# Designing a minibinder against a Portibacter glycosyltransferase: edits around a strand edge and a leucine

The residue to watch on this target is a leucine on a helix, because four side chains of the starting binder converge on it. The target is a glycosyltransferase family 1 protein from Portibacter, and the sequence shown may be only one of its domains.

Target sequence: MMNLKTWMYNRNRINFKSQHNKKSKHNLSQRIAFLVDGRKDSDLKIIETYVKKLQHLGKDITLLFLTDHTSPEQISFQAFNAKSFNWFYIPKSPVVIDFIKKDFDLIISFNTENIPELNAIMDLSNAQFKIGVIHDHSDLYDLVINPVKENSWKAYIKILEETLDQLCTPEYNHSSAELVM

Starting binder, a 67-residue minibinder: MEVVILAKTEKQELTLEFESGGDILLELKHKLEDGSEIILKPRAIVYNKEELKEAIKEMQEEMDKLQ

Predicted complex (target, then binder):
């Protein structure tokens, strides 16, 4: 029998998902979201460098970081913490809610752990294609990557870029050049 | 839970999985040269014969794109 906490989560989840239930294919290149476990400082520079490269190519980048900071609204980038969710894992923070309601072509997750808040955001978010690293709930992703070189965002980015280049081949192959690097 | 192998090569495996809730999952595993692996999954759940045939055809096309 479903308890109240599970029932409240399921009802709220249905309401969010029903707003953006459409499917589109092939154009995965313009509106890109990054969902990042920012509680670990290692290799964030690699992610920032990649974001800047995509922005230089004209991509519309939205970032959302999980942080341990008690006042995430005071951080210079979009961030949230565990208090951005209520007891039932329903988002409370405007930053998180706005992210979930926004339409993306692609969401790229930078997370190797089973984190309920990141899982909920990924599950509820609207994207034509979702990419992540293998973990216990990687069923949330359309493309799951299991790199041989563990804990390397550089290796992860290389694999996801090469894969997208192969899958998203336009008639004249111009769009794939924009996703390389 | 039942798994059917639809296609298998040295580097690729396309499977169809029937879950206890009635969901049907298509999954392409592709092994890269360095030993890394990618897993491509359709997000739509299909229940009728024509939708399943179309989903399998689309995954075979993705399989060909990845070599």
């Amino acid at each position: 029998m479903m308890n109240l906490k599970t029932w409240m989560y399921n009802r709220n989840r249905i309401n969010f998902k029903s707003q953006h239930n459409k499917k589109s294919k092939h154009n995965l290149s313009q509106r890109i979201a990054f969902l990042v476990d920012g509680r670990k400082d290692s290799d964030l520079k690699i992610i920032e460098t990649y974001v800047k490269k995509l922005q230089h190519l004209g991509k519309d980048i939205t970032l959302l970081f999980l942080t341990d900071h008690t006042s995430p609204e005071q951080i210079s980038f979009q961030a949230f913490n565990a208090k951005s969710f209520n007891w039932f894992y329903i988002p409370k923070s405007p930053v998180v809610i706005d992210f979930i309601k926004k339409d993306f072509d692609l969401i790229i997750s930078f997370n190797t752990e089973n984190i309920p808040e990141l899982n909920a955001i990924m599950d509820l978010s609207n994207a034509q294609f979702k990419i992540g690293v293998i973990h216990d709930h990687s069923d949330l992703y359309d493309l799951v990557i299991n790199p041989v070189k563990e804990n390397s965002w550089k290796a992860y980015i290389k694999i996801l870029e090469e894969t997208l280049d192969q899958l998203c081949t336009p008639e004249y192959n111009h769009s794939s050049a924009e996703l390389v690097m | 839970m039942e798994v059917v192998i639809l296609a298998k090569t040295e580097k690729q495996e396309l499977t169809l999985e029937f879950e206890s809730g009635g969901d049907i999952l298509l999954e392409l595993k592709h092994k890269l040269e360095d030993g890394s692996e990618i897993i491509l999954k359709p997000r739509a759940i299909v229940y009728n014969k024509e939708e399943l045939k179309e989903a399998i055809k689309e995954m075979q096309e993705e399989m060909d794109k990845l070599q």

That leucine is the target's L167. Touching it are the binder's L40, on strand 4, and E62, K65 and L66, on helix 1. Alongside, binder strand 4 pairs with a target strand: E37, I39 and K41 make backbone-to-backbone hydrogen bonds with the target's N146, V144 and D142. I38 packs against target L143 and T163, L32 against I159, and R43 forms a salt bridge with D142.

Every structure and every binding outcome here is a computer prediction; nothing was measured at the bench. Each trial is compared with the baseline, meaning the best design so far.

## Trial 1: E37→F + I39→R

E37→F + I39→R probably impairs binding badly, by the model's estimate, so the baseline stays. Both residues sit on strand 4, where their backbones bond to target N146 and V144. The variant has no reliable predicted pose, so its new contacts can't be read. One possible reason is that arginine puts a charge where a greasy isoleucine was, but the pair doesn't separate the two effects.

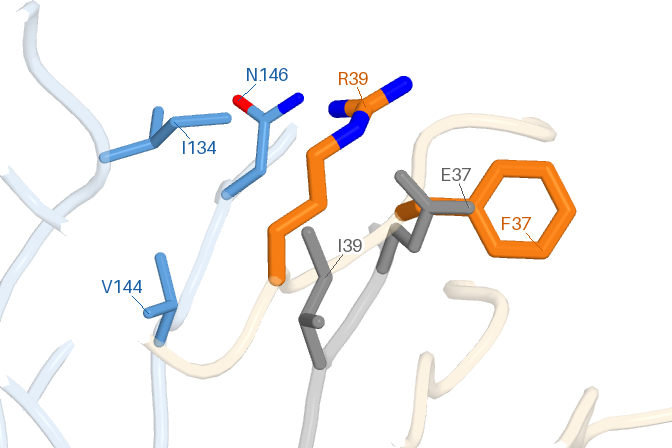
Close-up of E37→F and I39→R laid onto the earlier design's pose, with the old side chains gray, the new ones orange and target I134, V144 and N146 blue. The close-ups each come from a single predicted structure, whose polar contacts are dashed; the text follows the consensus of the predictions, so the two can differ.

## Trial 2: G35→L + A44→E

In this model, G35→L + A44→E appears to leave the binder much worse at binding the target, and neither replacement is kept. G35 on strand 4 only grazes target V148, and A44, at the far end of that strand, has no lasting contact. The variant's pose can't be trusted. Leucine's bulk beside V148 may be the trouble, though A44→E could contribute.

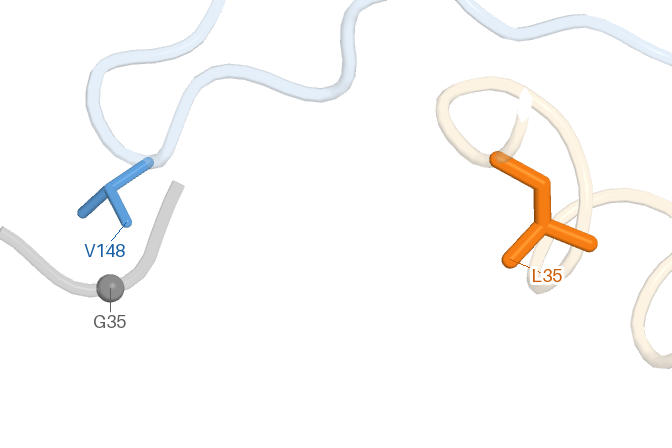
Close-up of G35→L laid onto the earlier design's pose, near target V148.

## Trial 3: E62→L

E62→L is worth a look, because it improves predicted binding to the target, and it joins the baseline. Position 62 is on helix 1 and packs on target L167 both before and after. The likely reason is polarity: leucine suits a leucine neighbor better than charged glutamate does. The pose shifts, and L40 gives up its contact with target F129.

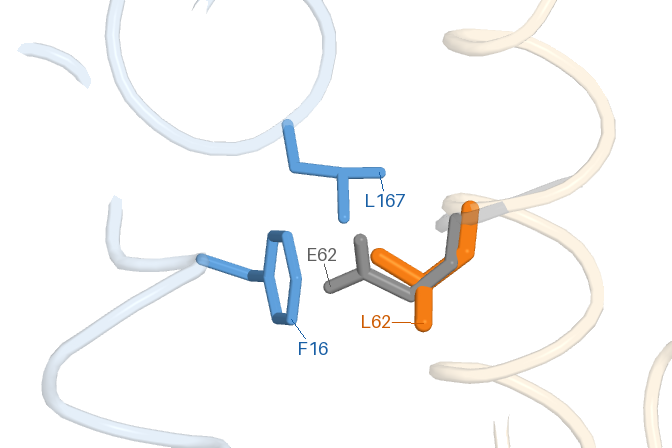
Close-up of E62→L, with the old binder laid onto the new pose, near target F16 and L167.

## Trial 4: I38→Q + E51→W

The predicted binding call for I38→Q + E51→W against the target is a large loss, and the baseline is unchanged. I38, on strand 4, packs on target L143 and T163, while E51 on helix 1 touches nothing steadily. With no dependable pose, the new contacts are unknown. Polar glutamine is probably a poor substitute beside L143, but E51→W isn't ruled out.

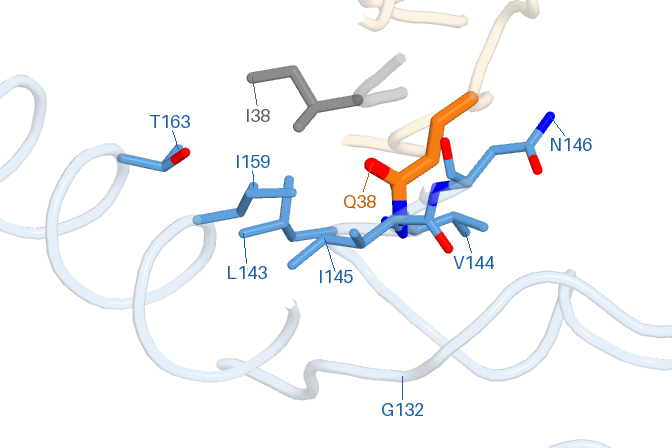
Close-up of I38→Q laid onto the earlier design's pose, among target G132, L143, V144, I145, N146, I159 and T163.

## Trial 5: E37→D + E51→H

E37→D + E51→H seems to diminish predicted affinity, so neither is carried forward. D37 keeps the backbone hydrogen bond with target N146, and position 51 has no steady contact with either residue. The pose shifts, but the listed contacts don't explain the drop.

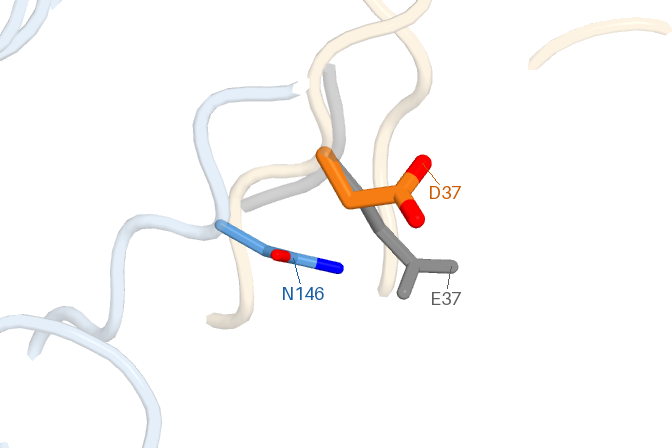
Close-up of E37→D beside target N146.

## Trial 6: R43→D + L66→Y

R43→D + L66→Y probably impairs binding severely, according to the model, and the baseline holds. On strand 4, R43 makes a salt bridge with target D142, despite having K130 nearby. D43 instead sets a negative charge near D142 and packs on M1. On helix 1, Y66 gains a hydrogen bond to T163 and still packs on Q166, but loses L167. Repulsion between the two aspartates is a plausible cause, though the trial can't apportion blame.

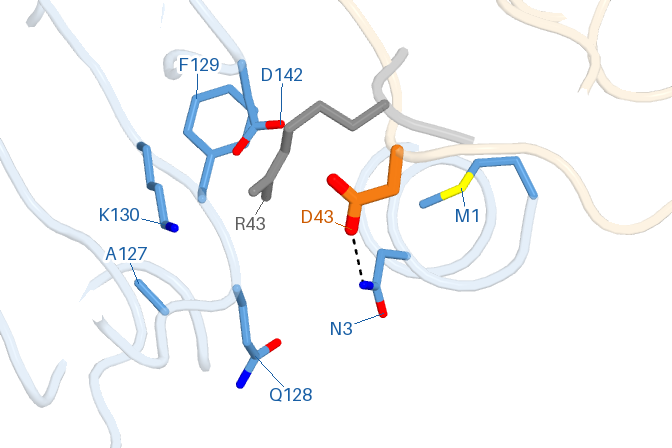
Close-up of R43→D among target M1, N3, A127, Q128, F129, K130 and D142.

## Trial 7: G35→W

In this model, G35→W appears to leave the binder far worse at binding the target, so G35 remains. The glycine barely meets target V148, and the variant has no reliable pose. This replacement stands alone, so the loss belongs to it. Size is the likely reason: tryptophan is very large for a spot held by glycine.

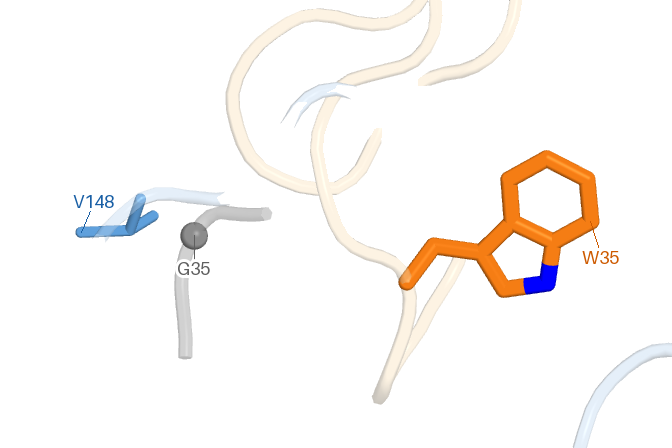
Close-up of G35→W laid onto the earlier design's pose, near target V148.

## Trial 8: I39→V

I39→V is worth a look, because it doesn't noticeably move predicted binding to the target; the baseline keeps its isoleucine. V39 preserves the backbone hydrogen bond with target V144, even as the pose shifts. Valine is also greasy and only slightly smaller, which may be why the change is tolerated.

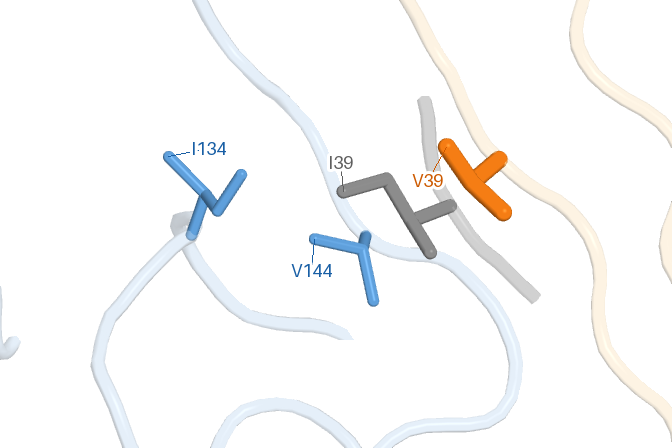
Close-up of I39→V near target I134 and V144.

## Trial 9: I38→S

The predicted binding call for I38→S against the target is a large loss, and I38 stays. This is a lone replacement on strand 4, where isoleucine packs on target L143 and T163. The variant's pose is unreliable, so the damage can't be traced contact by contact. Serine is small and polar, and probably can't replace isoleucine's greasy surface.

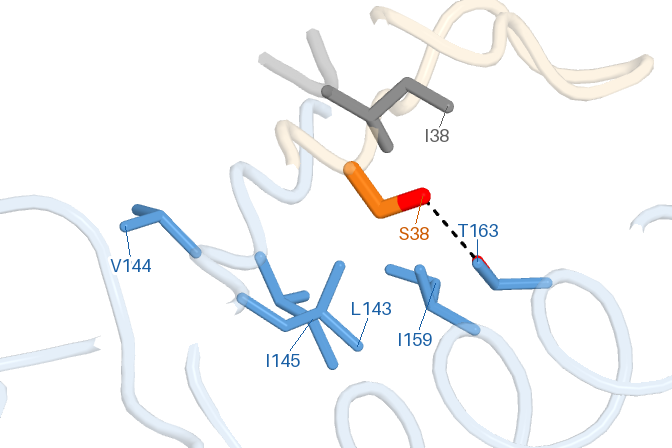
Close-up of I38→S laid near target L143, V144, I145, I159 and T163.

## Trial 10: L32→Q + L62→F

L32→Q + L62→F seems to diminish predicted affinity, so both leucines stay. On strand 3, L32 packs on target I159, while Q32 hardly reaches it. On helix 1, F62 keeps L167 and adds F16. Elsewhere L40 gains F129, P42 gains Y9 and E58 gains K17, but S36 loses its hydrogen bond to the backbone of V148. Weaker greasy contact at I159 may outweigh those gains, though the two edits aren't separated.

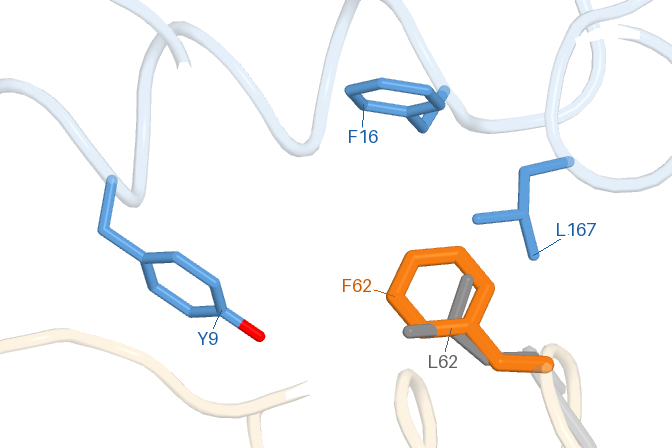
Close-up of L62→F near target Y9, F16 and L167.

## Trial 11: Y47→R + E51→V

Y47→R + E51→V probably makes little or no difference to predicted binding, and the baseline is kept. Y47 lies in a loop and E51 on helix 1. Neither position holds a steady target contact before or after, which fits the flat result, although the pose shifts.

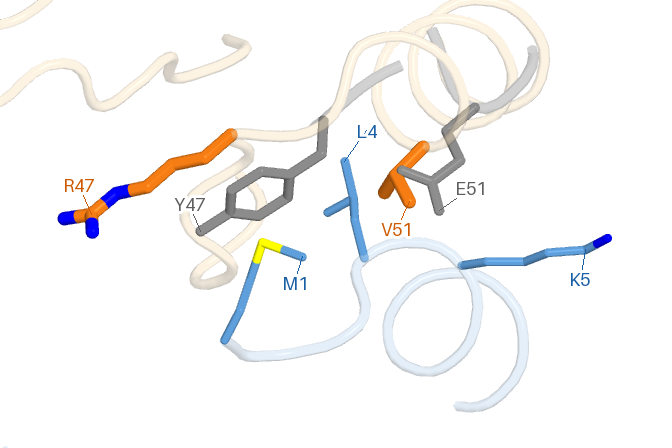
Close-up of Y47→R and E51→V, with target M1, L4 and K5.

## Trial 12: D34→E + E51→K

In this model, D34→E + E51→K appears to leave the binder worse at binding the target, so neither is adopted. D34, in the loop before strand 4, grazes target V148; E34 grazes V148 and I159. Position 51 stays without a steady contact. A charged group nearer greasy I159 may be unhelpful, but the contacts offer only weak support for that.

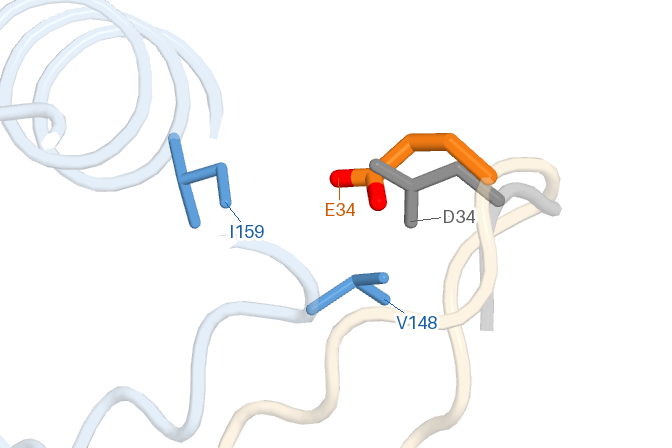
Close-up of D34→E near target V148 and I159.

## Trial 13: K41→V + E58→R

K41→V + E58→R is worth a look, because it impairs predicted binding to the target; the baseline stands. V41, on strand 4, retains the backbone hydrogen bond with target D142. R58, on helix 1, only brushes M181, where E58 had no steady contact. Valine does remove a positive charge near acidic D142, a possible reason, but the pair leaves this open.

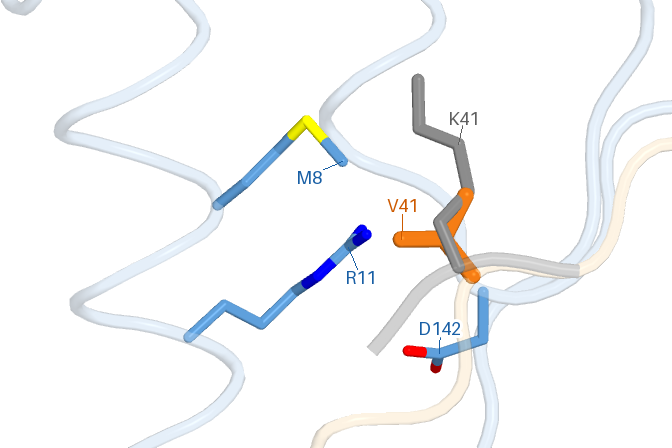
Close-up of K41→V, with the old binder laid onto the new pose, near target M8, R11 and D142.

## Trial 14: I45→K + K65→R

The predicted binding call for I45→K + K65→R against the target is a gain, and both enter the baseline. In the loop after strand 4, I45 had no steady contact; K45 packs on target M1 and its backbone hydrogen-bonds with that of M2. On helix 1, R65 keeps the hydrogen bond to the backbone of L167 but packs on P170 instead, with R11's like charge close by. L40 also gains W7, P42 gains L4 and A44 gains M2. The added contacts with the target's first residues may account for the gain, but credit can't be split.

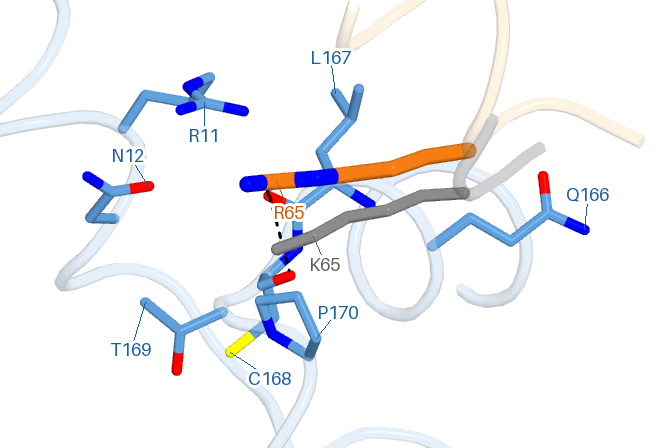
Close-up of K65→R among target R11, N12, Q166, L167, C168, T169 and P170.

## Trial 15: E37→Q + R65→Y

E37→Q + R65→Y seems to diminish predicted affinity sharply, so E37 and R65 remain. Q37 keeps its backbone hydrogen bond with target N146. Y65 hydrogen-bonds to the backbone of Q166 rather than L167 and packs on Q166. I39 gains V144, but L40 loses W7, A44 loses M2 and L62 loses L167. The lost greasy contacts probably matter, whichever replacement causes them.

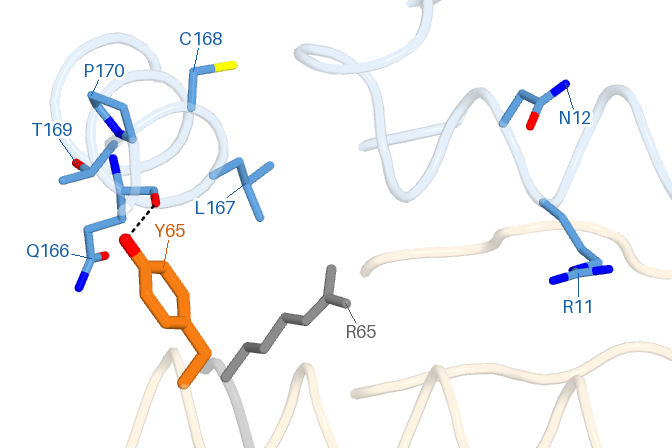
Close-up of R65→Y among target R11, N12, Q166, L167, C168, T169 and P170.

## Trial 16: E10→D + P42→D

E10→D + P42→D probably improves binding, as modelled, and both are carried forward. E10 is in a loop with no steady contact, and D10 is the same. On strand 4, P42 packs on target L4 and W7, whereas D42 packs on M2. The pose shifts: E58 gains a salt bridge with K5 and K41 packs on D142, while L40 loses W7 and R43 moves away from both K130 and D142. The new pairing of opposite charges at K5 is a likely help, though neither edit can claim it alone.

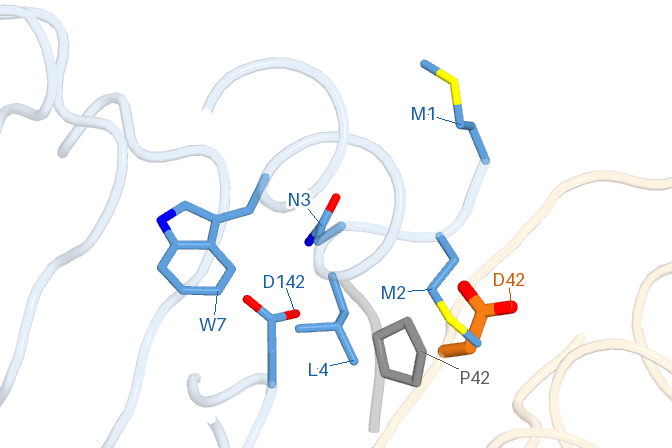
Close-up of P42→D among target M1, M2, N3, L4, W7 and D142.

## Trial 17: S36→K + K41→R

In this model, S36→K + K41→R appears to leave the binder worse at binding the target, and the baseline is untouched. On strand 4, K36 still packs on target P147 and gains a salt bridge with E150, but the hydrogen bond to the backbone of V148 is gone. R41 keeps the backbone bond with D142 and adds one from its side chain to the backbone of S138, yet no longer packs on D142. The contacts are mixed and don't settle the cause.

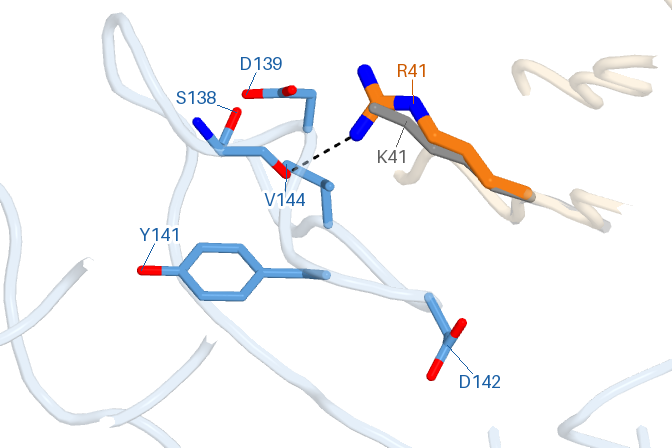
Close-up of K41→R among target S138, D139, Y141, D142 and V144.

## The final design

The best design is the baseline after trial 16, carrying E10→D, P42→D, I45→K, E62→L and K65→R. It is predicted to bind far better than the start, with a confidently modelled interface.

Final binder: MEVVILAKTDKQELTLEFESGGDILLELKHKLEDGSEIILKDRAKVYNKEELKEAIKEMQELMDRLQ

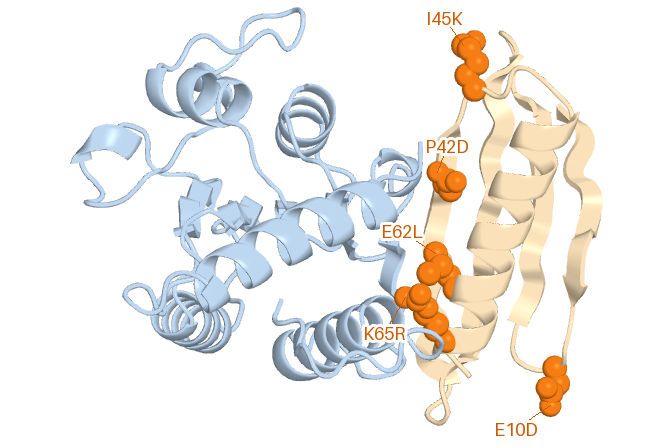
The whole final complex, with the target pale blue, the binder pale orange and the side chains that differ from the start shown as orange spheres.

## What this target wants from a binder

The predictions favor a strand that pairs with target D142, V144 and N146 through the backbones of K41, I39 and E37. Backbone pairing isn't enough, though: several variants keep it and still score as worse. Position 38 wants a greasy side chain against L143; serine alone fails there, and glutamine fails in a pair. Position 39 accepts isoleucine or valine, while arginine appears only in a losing pair. Position 35 is best left as glycine, since tryptophan alone is heavily penalized and leucine loses in company.

On helix 1, leucine at 62 is the clearest gain, facing L167. L66 packs there too, and R65 reaches the L167 backbone; tyrosine at either position appears only in losing pairs. L32 suits I159, with the polar alternative tested only alongside another edit.

Charge deserves care. The model favors E58 opposite K5, and the one trial placing an acid at 43, near D142, goes badly, though L66 changed too. K45 and D42 each arrived with a partner, so their own worth is unproven. Position 51 has no steady contact in any readable pose, making it a poor place to look for direct gains. Above all, the predictions advise against polar groups in the greasy contacts and bulk at the glycine.